Side chains at the interface of a minibinder and a SnoaL-like polyketide cyclase

The target, a SnoaL-like polyketide cyclase from Mycobacteriaceae: MMNKPSTPMLYEFELINEAKAQSDAELSELADKICELFTEDVVLEDTSTDDRVKGSQQLHAYVMGLFGPYSNVRIEPTEVIDSVENKVSTMLIEISGDHTGDLYGYPATGRRVKFPAVAIYRCNDDCTKVRHETLAYDTGYIIEQIKN

The starting binder, 89 residues long: MPLRERLARDPGLVERELRRGIAFLRRQRRRRGRRPPAGQVRKFYRLLFALFRAVDLLEESPEGRDPRVRRSAARVARVALEMDRALRA

The two are predicted to dock like this:
């Protein structure tokens, strides 16, 4: 049975969108499930913030930290382009969340933020896990939604 | 001062600060049914990620060619692993 390169991250989005986690234990369990969709030696590069995640352990901390500035996160793919031959999925995604913690130096406003992102996911040989992710989005567009 | 520079200059201080955080987390766990405010837990995870990143950057730098610097970075990384366990418990 063959997975598409998009399969692991489409499942990740379902996990995030369906999550009702409110306690730290529930969030940590969600983060564990997310990390299972990545290889142990995963690299994630956020080109917009110049952050680099190296390995599953750092990924767990990174994902848990994601809940700092945002609550009620939703991720919707708007376009999915799979290269089965290269084991790569390139996606346009729409990310939204409530601004409930410090974000780029701005204290919580309670506003719902919504922004597009581009992600490139490079999978392992059987496309069950992601080994590399590149993420890009416009931080200025986000800041305009929460300042003033 | 950036965390990487603080780690390079005084890894013992960084380690001591981490151990104070671990002790705090362990005290909170002993108080069954109590948790630190949700924002505080998430701040610990952001610190943990920043610390892992700082260790990686230090090890990749010219300073990381010094075995003493690498041993200090490795020790701080092990204490960070202990904090990770405290956060997950």
């Amino acid at each position: 049975m063959m997975n598409k390169p998009s399969t692991p991250m489409l499942y990740e989005f379902e996990l995030i969108n369906e999550a009702k986690a409110q306690s730290d234990a529930e969030l940590s369990e969600l983060a564990d499930k997310i990390c299972e969709l990545f290889t142990e030696d995963v690299v994630l590069e956020d080109t917009s913030t110049d952050d680099r995640v190296k390995g599953s352990q750092q990924l767990h901390a990174y994902v848990m930290g994601l809940f700092g500035p945002y609550s009620n996160v939703r991720i919707e793919p708007t376009e999915v382009i799979d290269s089965v031959e290269n084991k790569v999925s390139t996606m346009l995604i729409e990310i939204s969340g409530d601004h409930t913690g410090d974000l780029y130096g701005y204290p919580a406003t309670g506003r719902r933020v919504k922004f597009p992102a581009v992600a490139i996911y490079r999978c392992n040989d059987d496309c069950t896990k992601v080994r590399h992710e590149t993420l890009a989005y416009d931080t200025g567009y986000i800041i305009e939604q929460i300042k003033n | 001062m950036p965390l990487r520079e603080r780690l390079a200059r005084d890894p013992g201080l960084v380690e001591r600060e981490l151990r104070r955080g671990i002790a705090f987390l362990r005290r909170q766990r002993r108080r069954r049914g109590r948790r630190p405010p949700a924002g505080q837990v998430r701040k610990f995870y952001r610190l943990l990620f920043a610390l892992f990143r700082a260790v990686d950057l230090l090890e990749e730098s010219p300073e990381g060619r010094d075995p003493r610097v690498r041993r200090s970075a490795a020790r701080v990384a092990r204490v960070a692993l202990e904090m990770d366990r405290a956060l997950r418990a």

The site centres on a helical stretch of the target, from Gln57 to Gly68. Beside it lie strand residues Asp50 to Lys54, helical Asp24 and Asp32, and loop residue Asp102. The binder lays helix 3 across this surface, with further contacts from helix 4. All structures here are computed, and whether a mutation helps or harms binding is a prediction that no experiment has checked. Each candidate mutates the current lead, initially the starting binder, and is compared with it.

We begin with p.Tyr45Leu, which reduces predicted binding. The tyrosine, in helix 3, rests against the target's His60, Ala61 and Met64. With leucine, no reliable complex emerges, perhaps because a smaller, branched side chain cannot cover this patch as a ring does.

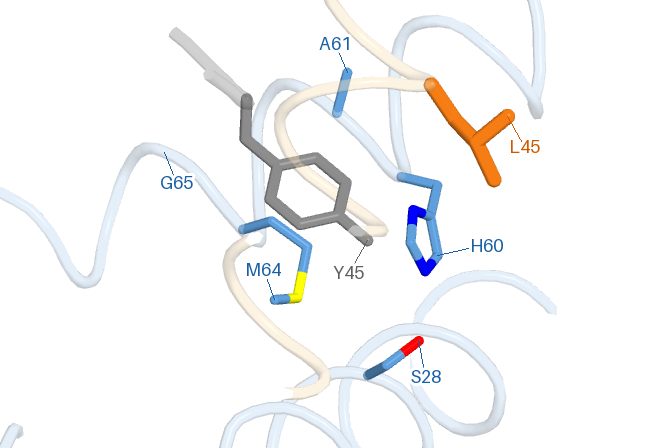
Close-up of p.Tyr45Leu overlaid on the earlier pose near target His60, Ala61 and Met64, with the old side chain gray, the new orange and target residues blue. Here and below, any dashes link polar atoms that lie close in one sampled model; only those that persist from model to model count as bonds in the text.

With p.Phe52Tyr, predicted affinity rises, and this candidate becomes the lead. Either ring lies against the target's Gln58, while binder Arg42 gains contact with target Leu27. The hydroxyl may suit the polar glutamine surroundings, although no new hydrogen bond appears.

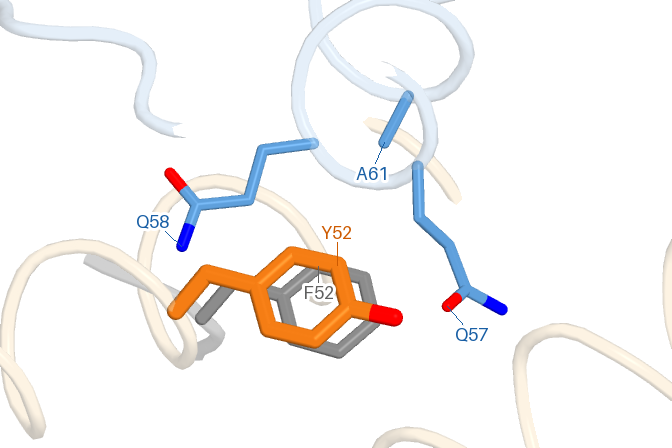
p.Phe52Tyr beside target Gln57, Gln58 and Ala61.

Combining p.Phe24Tyr and p.Leu81Asp leaves predicted binding essentially unchanged, so neither is kept. Position 24, in helix 2, stays off the interface. In helix 4, Asp81 hydrogen-bonds to the target's Gln57, where leucine merely packed, and binder Tyr52 also bonds to it. New hydrogen bonds may only repay the cost of displacing water.

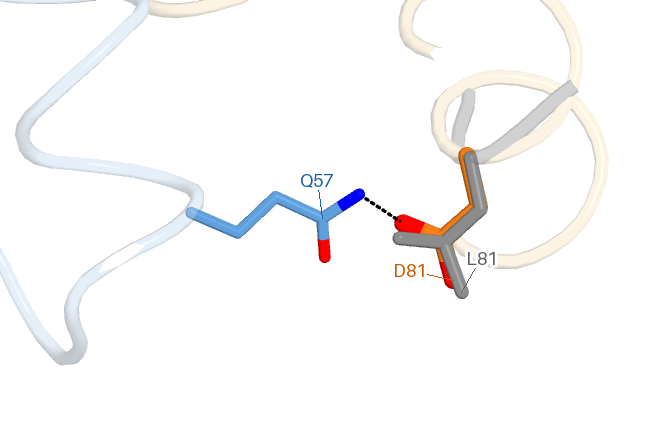
p.Leu81Asp beside target Gln57.

The pair p.Gly39Thr and p.Tyr52Leu brings a large predicted loss, with no dependable binding pose. Leucine removes the ring that lay on the target's Gln58, while threonine may restrict the loop before helix 3, where glycine made no stable contact. Either could be responsible.

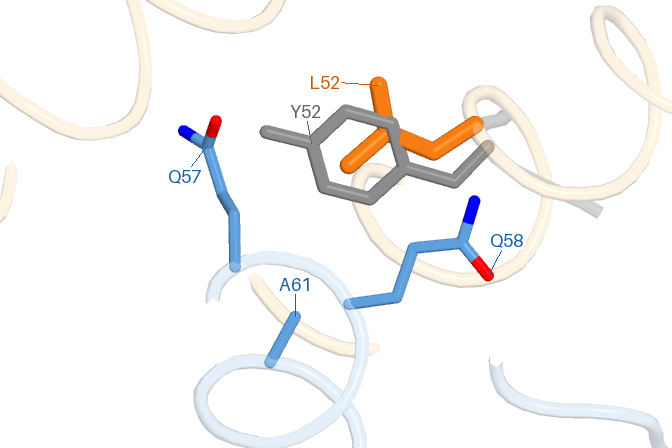
p.Tyr52Leu with target Gln57, Gln58 and Ala61.

Next come p.Arg42Glu and p.Tyr45Phe, and predicted affinity falls steeply. Arg42 had formed a salt bridge with the target's Asp24 and a hydrogen bond to its Phe67 backbone. Glutamate can do neither and may repel the aspartate. However, the complex cannot be modelled reliably, and the simultaneous loss of the Tyr45 hydroxyl prevents assigning blame.

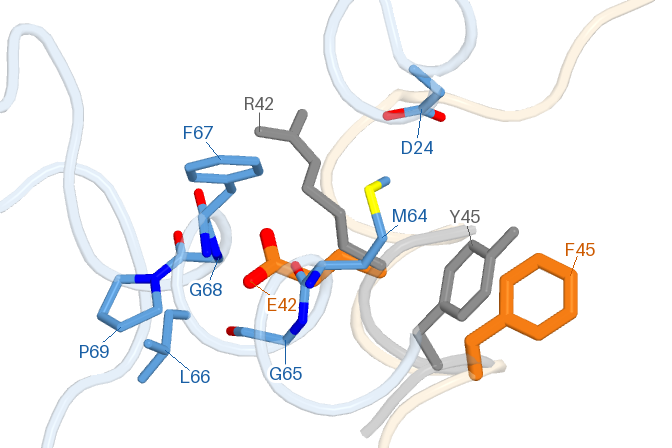
p.Arg42Glu and p.Tyr45Phe overlaid on the earlier pose, near target Asp24, Met64 and Phe67.

For p.Glu15Met with p.Tyr45His, predicted binding is greatly reduced, and the pose is again uncertain. Glu15, in helix 2, had no lasting target contact. That makes position 45 the likelier cause, as histidine offers a smaller, more polar ring to the target's Ala61 and Met64.

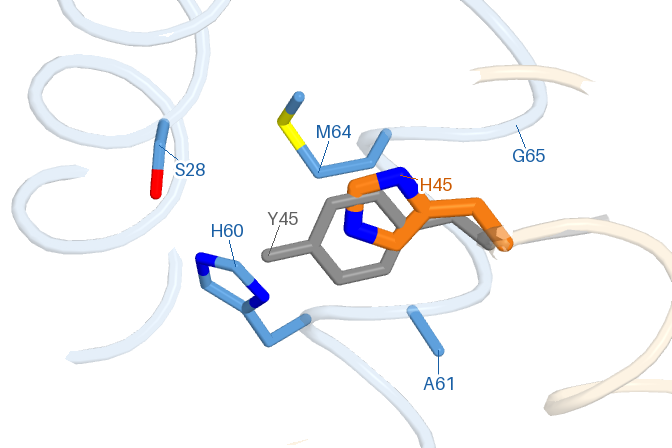
p.Tyr45His overlaid on the earlier pose, with target His60, Ala61 and Met64.

Together, p.Ala8Leu and p.Ala38Pro give a predicted gain, and both are carried forward. Neither position, in helix 1 and the loop before helix 3 respectively, steadily touches the target before or after. Proline might stiffen the loop, but the contacts offer no explanation.

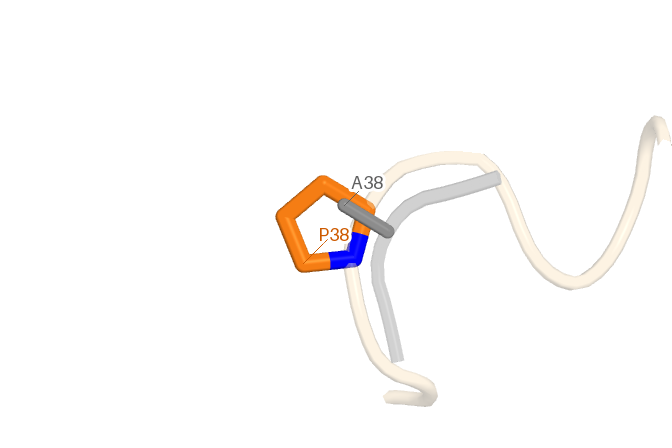
p.Ala38Pro, with no target residue near enough to draw.

The candidate with p.Phe44Leu, p.Leu47Asp and p.Ala77Gln improves predicted binding and takes the lead. These positions in helices 3 and 4 remain off the interface, and binder Arg42 even loses its hydrogen bond to the target's Phe67 backbone. The benefit may be indirect and cannot be credited to one mutation.

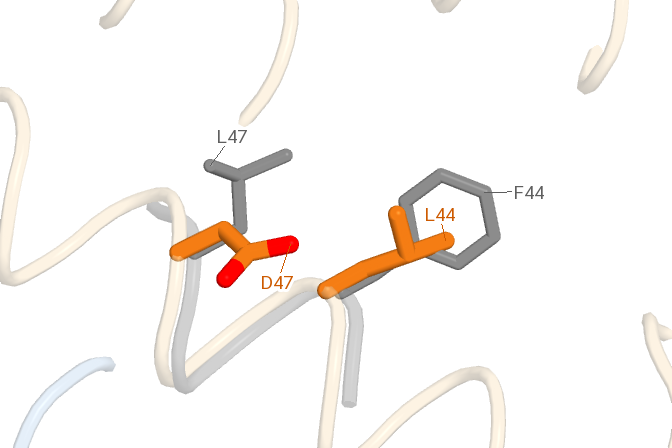
p.Phe44Leu and p.Leu47Asp, with no target residue close enough to show.

Now p.Tyr45Phe is tried alone, and predicted affinity rises, so it is kept. The ring still covers the target's His60, Ala61 and Met64. Binder Arg42 and Leu48 lose packing against target Phe67 and Ala61 respectively, but the backbone of binder Gly39, Gln40 and Val41 now hydrogen-bonds to target Asp24. An acid suits the exposed amides at a helix's start, and removing the hydroxyl may let helix 3 settle against it. This points to p.Arg42Glu in the earlier pairing, though the lead has since changed.

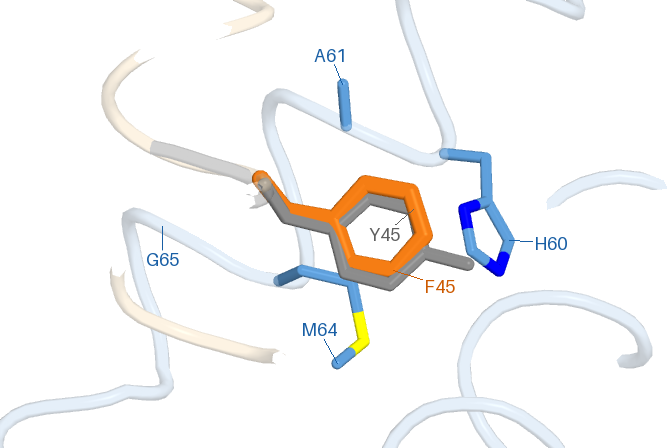
p.Tyr45Phe against target His60, Ala61 and Met64.

With p.Leu51Val, predicted binding is about the same, and the lead stands. Neither side chain at this helix 3 position engages the target. Binder Arg42 regains target Phe67 but loses a backbone bond to Gln22, and binder Gln40 releases target Asp24, apparently with little net effect.

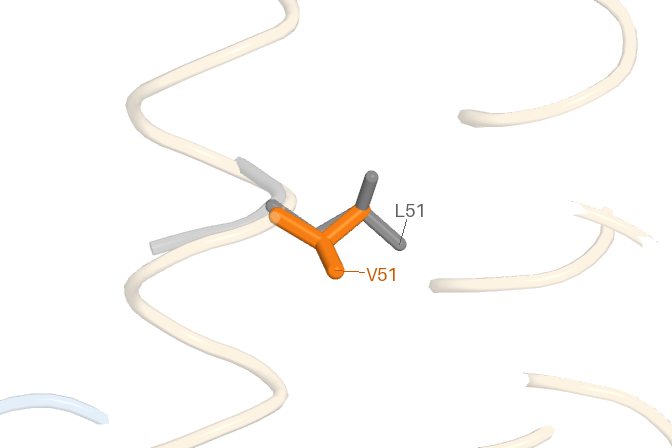
p.Leu51Val, with no target residue within drawing range.

The mutation p.Glu60Asp produces a large predicted loss. Glutamate, late in helix 3, formed salt bridges with the target's Arg52 and Lys54, whereas aspartate only grazes Lys54. Binder Gln40 also loses its bond to target Asp24. The charge is preserved, so the likely problem is reach: aspartate is one methylene shorter.

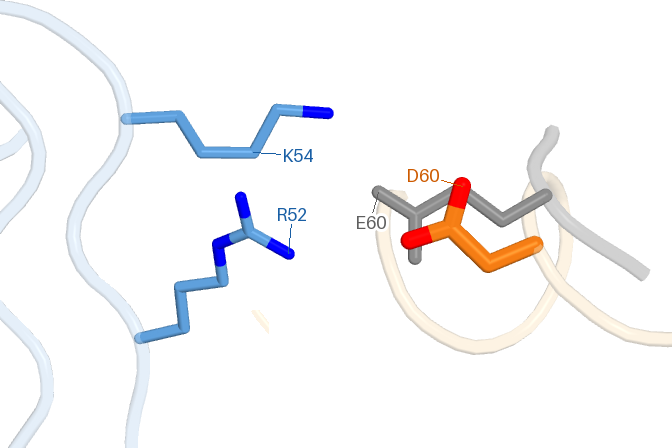
p.Glu60Asp facing target Arg52 and Lys54.

Under p.Phe49Trp, predicted affinity falls. Phenylalanine sits between the target's strand and helix, against Asp51, Val53, Ala61 and Tyr62. Tryptophan keeps these neighbours and adds target Arg52 and Gln58, while binder Arg42 shifts from target Gly68 to Phe67. The larger ring may crowd the recess, so more contact need not mean a better fit.

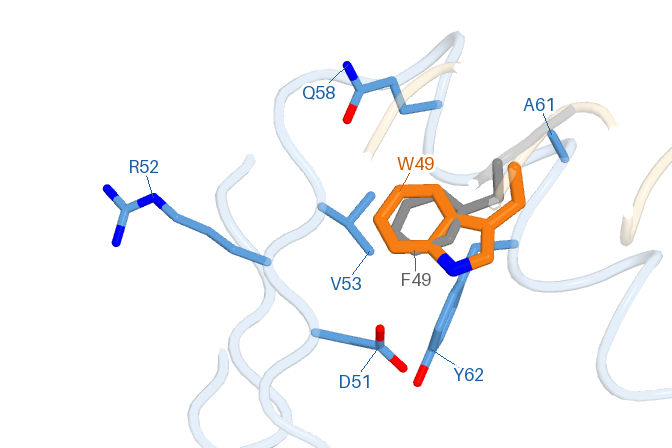
p.Phe49Trp among target Asp51, Val53, Gln58, Ala61 and Tyr62.

Introducing p.Arg46Met and p.Arg88Met sharply reduces predicted binding and leaves no trustworthy pose. Arg46 had hydrogen-bonded to the target's Asp102 backbone, while Arg88, in helix 4, had paired with its Asp32 and bonded to its His60. Methionine lacks both charge and hydrogen-bond donors, but we cannot separate the two effects.

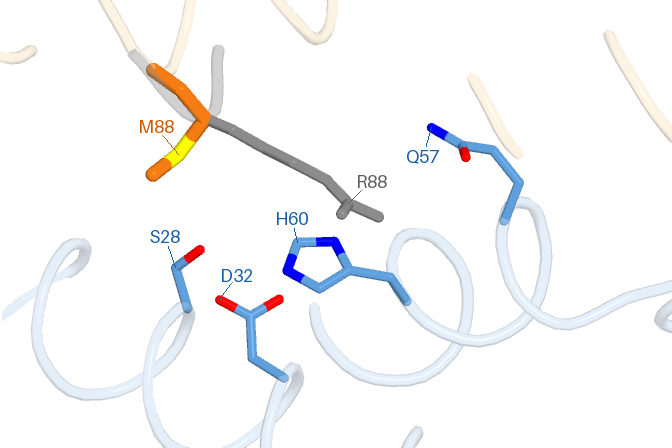
p.Arg88Met overlaid on the earlier pose, near target Asp32 and His60.

A candidate carrying p.Lys43Arg and p.Leu58Val shows a predicted gain and becomes the lead. Both are conservative changes in helix 3, without steady target contact before or after, so the interface does not account for the result.

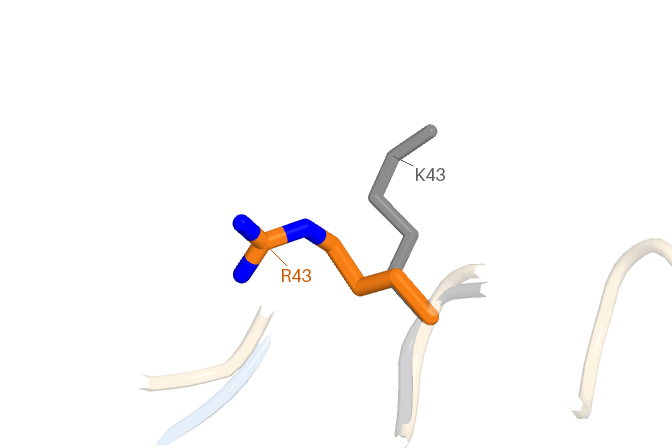
p.Lys43Arg, with no target residue nearby to display.

With p.Arg42His and p.Phe49His, predicted binding is strongly reduced. Arg42 had paired with the target's Asp24 and bonded to the backbone of its Gln22, Ser23 and Gly68. His42 hydrogen-bonds to Asp24 but loses those links, and binder Gly39 and Gln40 release that aspartate. His49 bonds to target Asp51 but leaves Val53. Lost reach and lost nonpolar packing may both contribute.

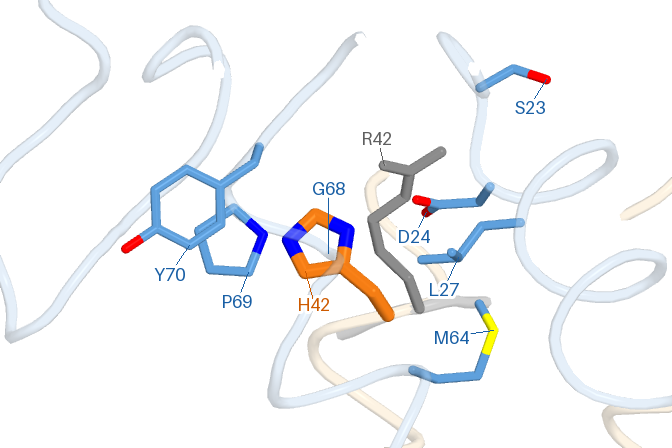
p.Arg42His near target Ser23, Asp24 and Gly68.

The result of p.Asp56Tyr is a large predicted loss. The aspartate, in helix 3, accepted a hydrogen bond from the target's Gln58. Tyrosine yields no convincing pose, possibly because it is bulky and uncharged beside the target's Arg52 and Lys54.

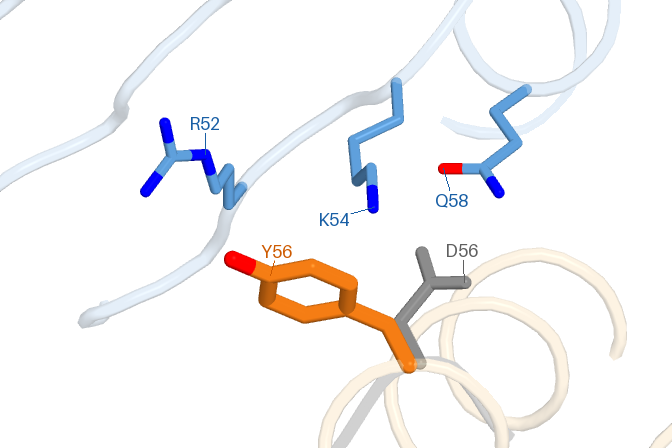
p.Asp56Tyr overlaid on the earlier pose, with target Arg52, Lys54 and Gln58.

After p.Arg46Lys, predicted affinity holds roughly level, and arginine stays. Lysine keeps the packing on the target's Gly65 but drops the salt bridge to its Asp102, suggesting that this bridge contributes little.

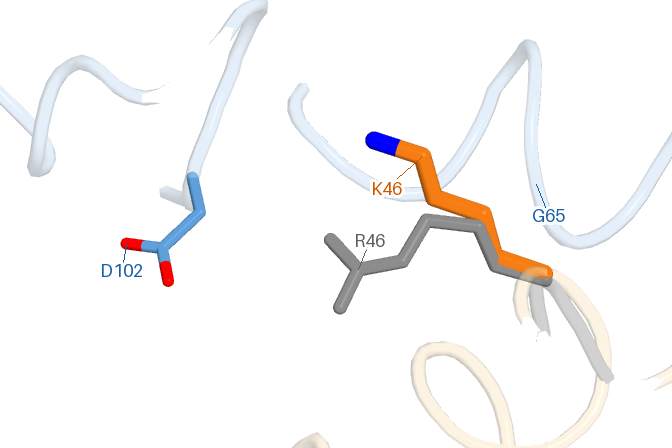
p.Arg46Lys with target Gly65 and Asp102.

The reversion p.Tyr52Phe reduces predicted binding and is not kept. Both rings contact the target's Gln58 and Ala61, but binder Arg42 loses its backbone bonds to target Gln22 and Gly68, and binder Arg46 its salt bridge. Tyrosine is again preferred, perhaps through its influence on how the whole helix sits.

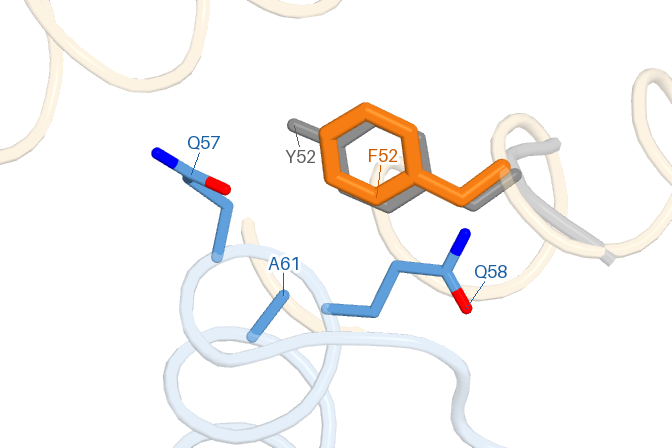
p.Tyr52Phe near target Gln57, Gln58 and Ala61.

The best design carries p.Ala8Leu, p.Ala38Pro, p.Lys43Arg, p.Phe44Leu, p.Tyr45Phe, p.Leu47Asp, p.Phe52Tyr, p.Leu58Val and p.Ala77Gln. Its interface is modelled with confidence, and its predicted binding is greatly improved over the start.

Its sequence: MPLRERLLRDPGLVERELRRGIAFLRRQRRRRGRRPPPGQVRRLFRDLFALYRAVDLVEESPEGRDPRVRRSAARVQRVALEMDRALRA

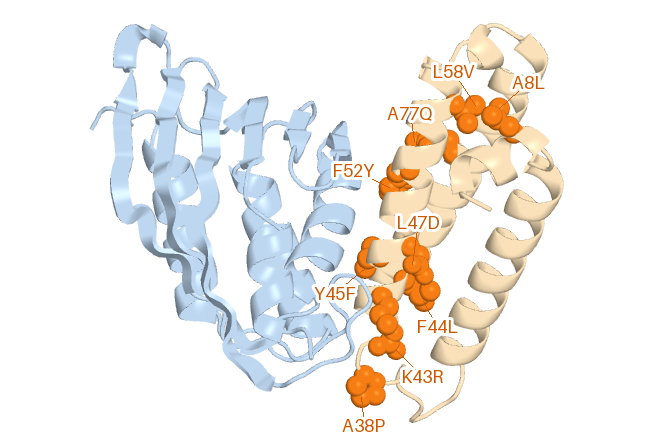
The whole final complex, with the target pale blue, the binder pale orange and side chains that differ from the start as orange spheres.

The predictions favor an aromatic centre on helix 3: Phe45 over the target's His60, Ala61 and Met64, Phe49 between its strand and helix, and Tyr52 against its Gln58. Around this centre they favor matched charges and polar partners. Binder Glu60 reaches target Lys54, binder Asp56 meets target Gln58, and the backbone at the start of helix 3 engages target Asp24. Binder Arg42 and Arg88 pair with target Asp24 and Asp32 respectively, though neither was mutated alone. Position 46 tolerates lysine.

The predictions argue against leucine at binder position 45, tryptophan at 49, a return to phenylalanine at 52, tyrosine at 56 and a shorter acid at 60. On the weaker evidence of paired mutations, they also disfavor histidine at 42, 45 or 49, glutamate at 42, leucine at 52 and methionine at both 46 and 88.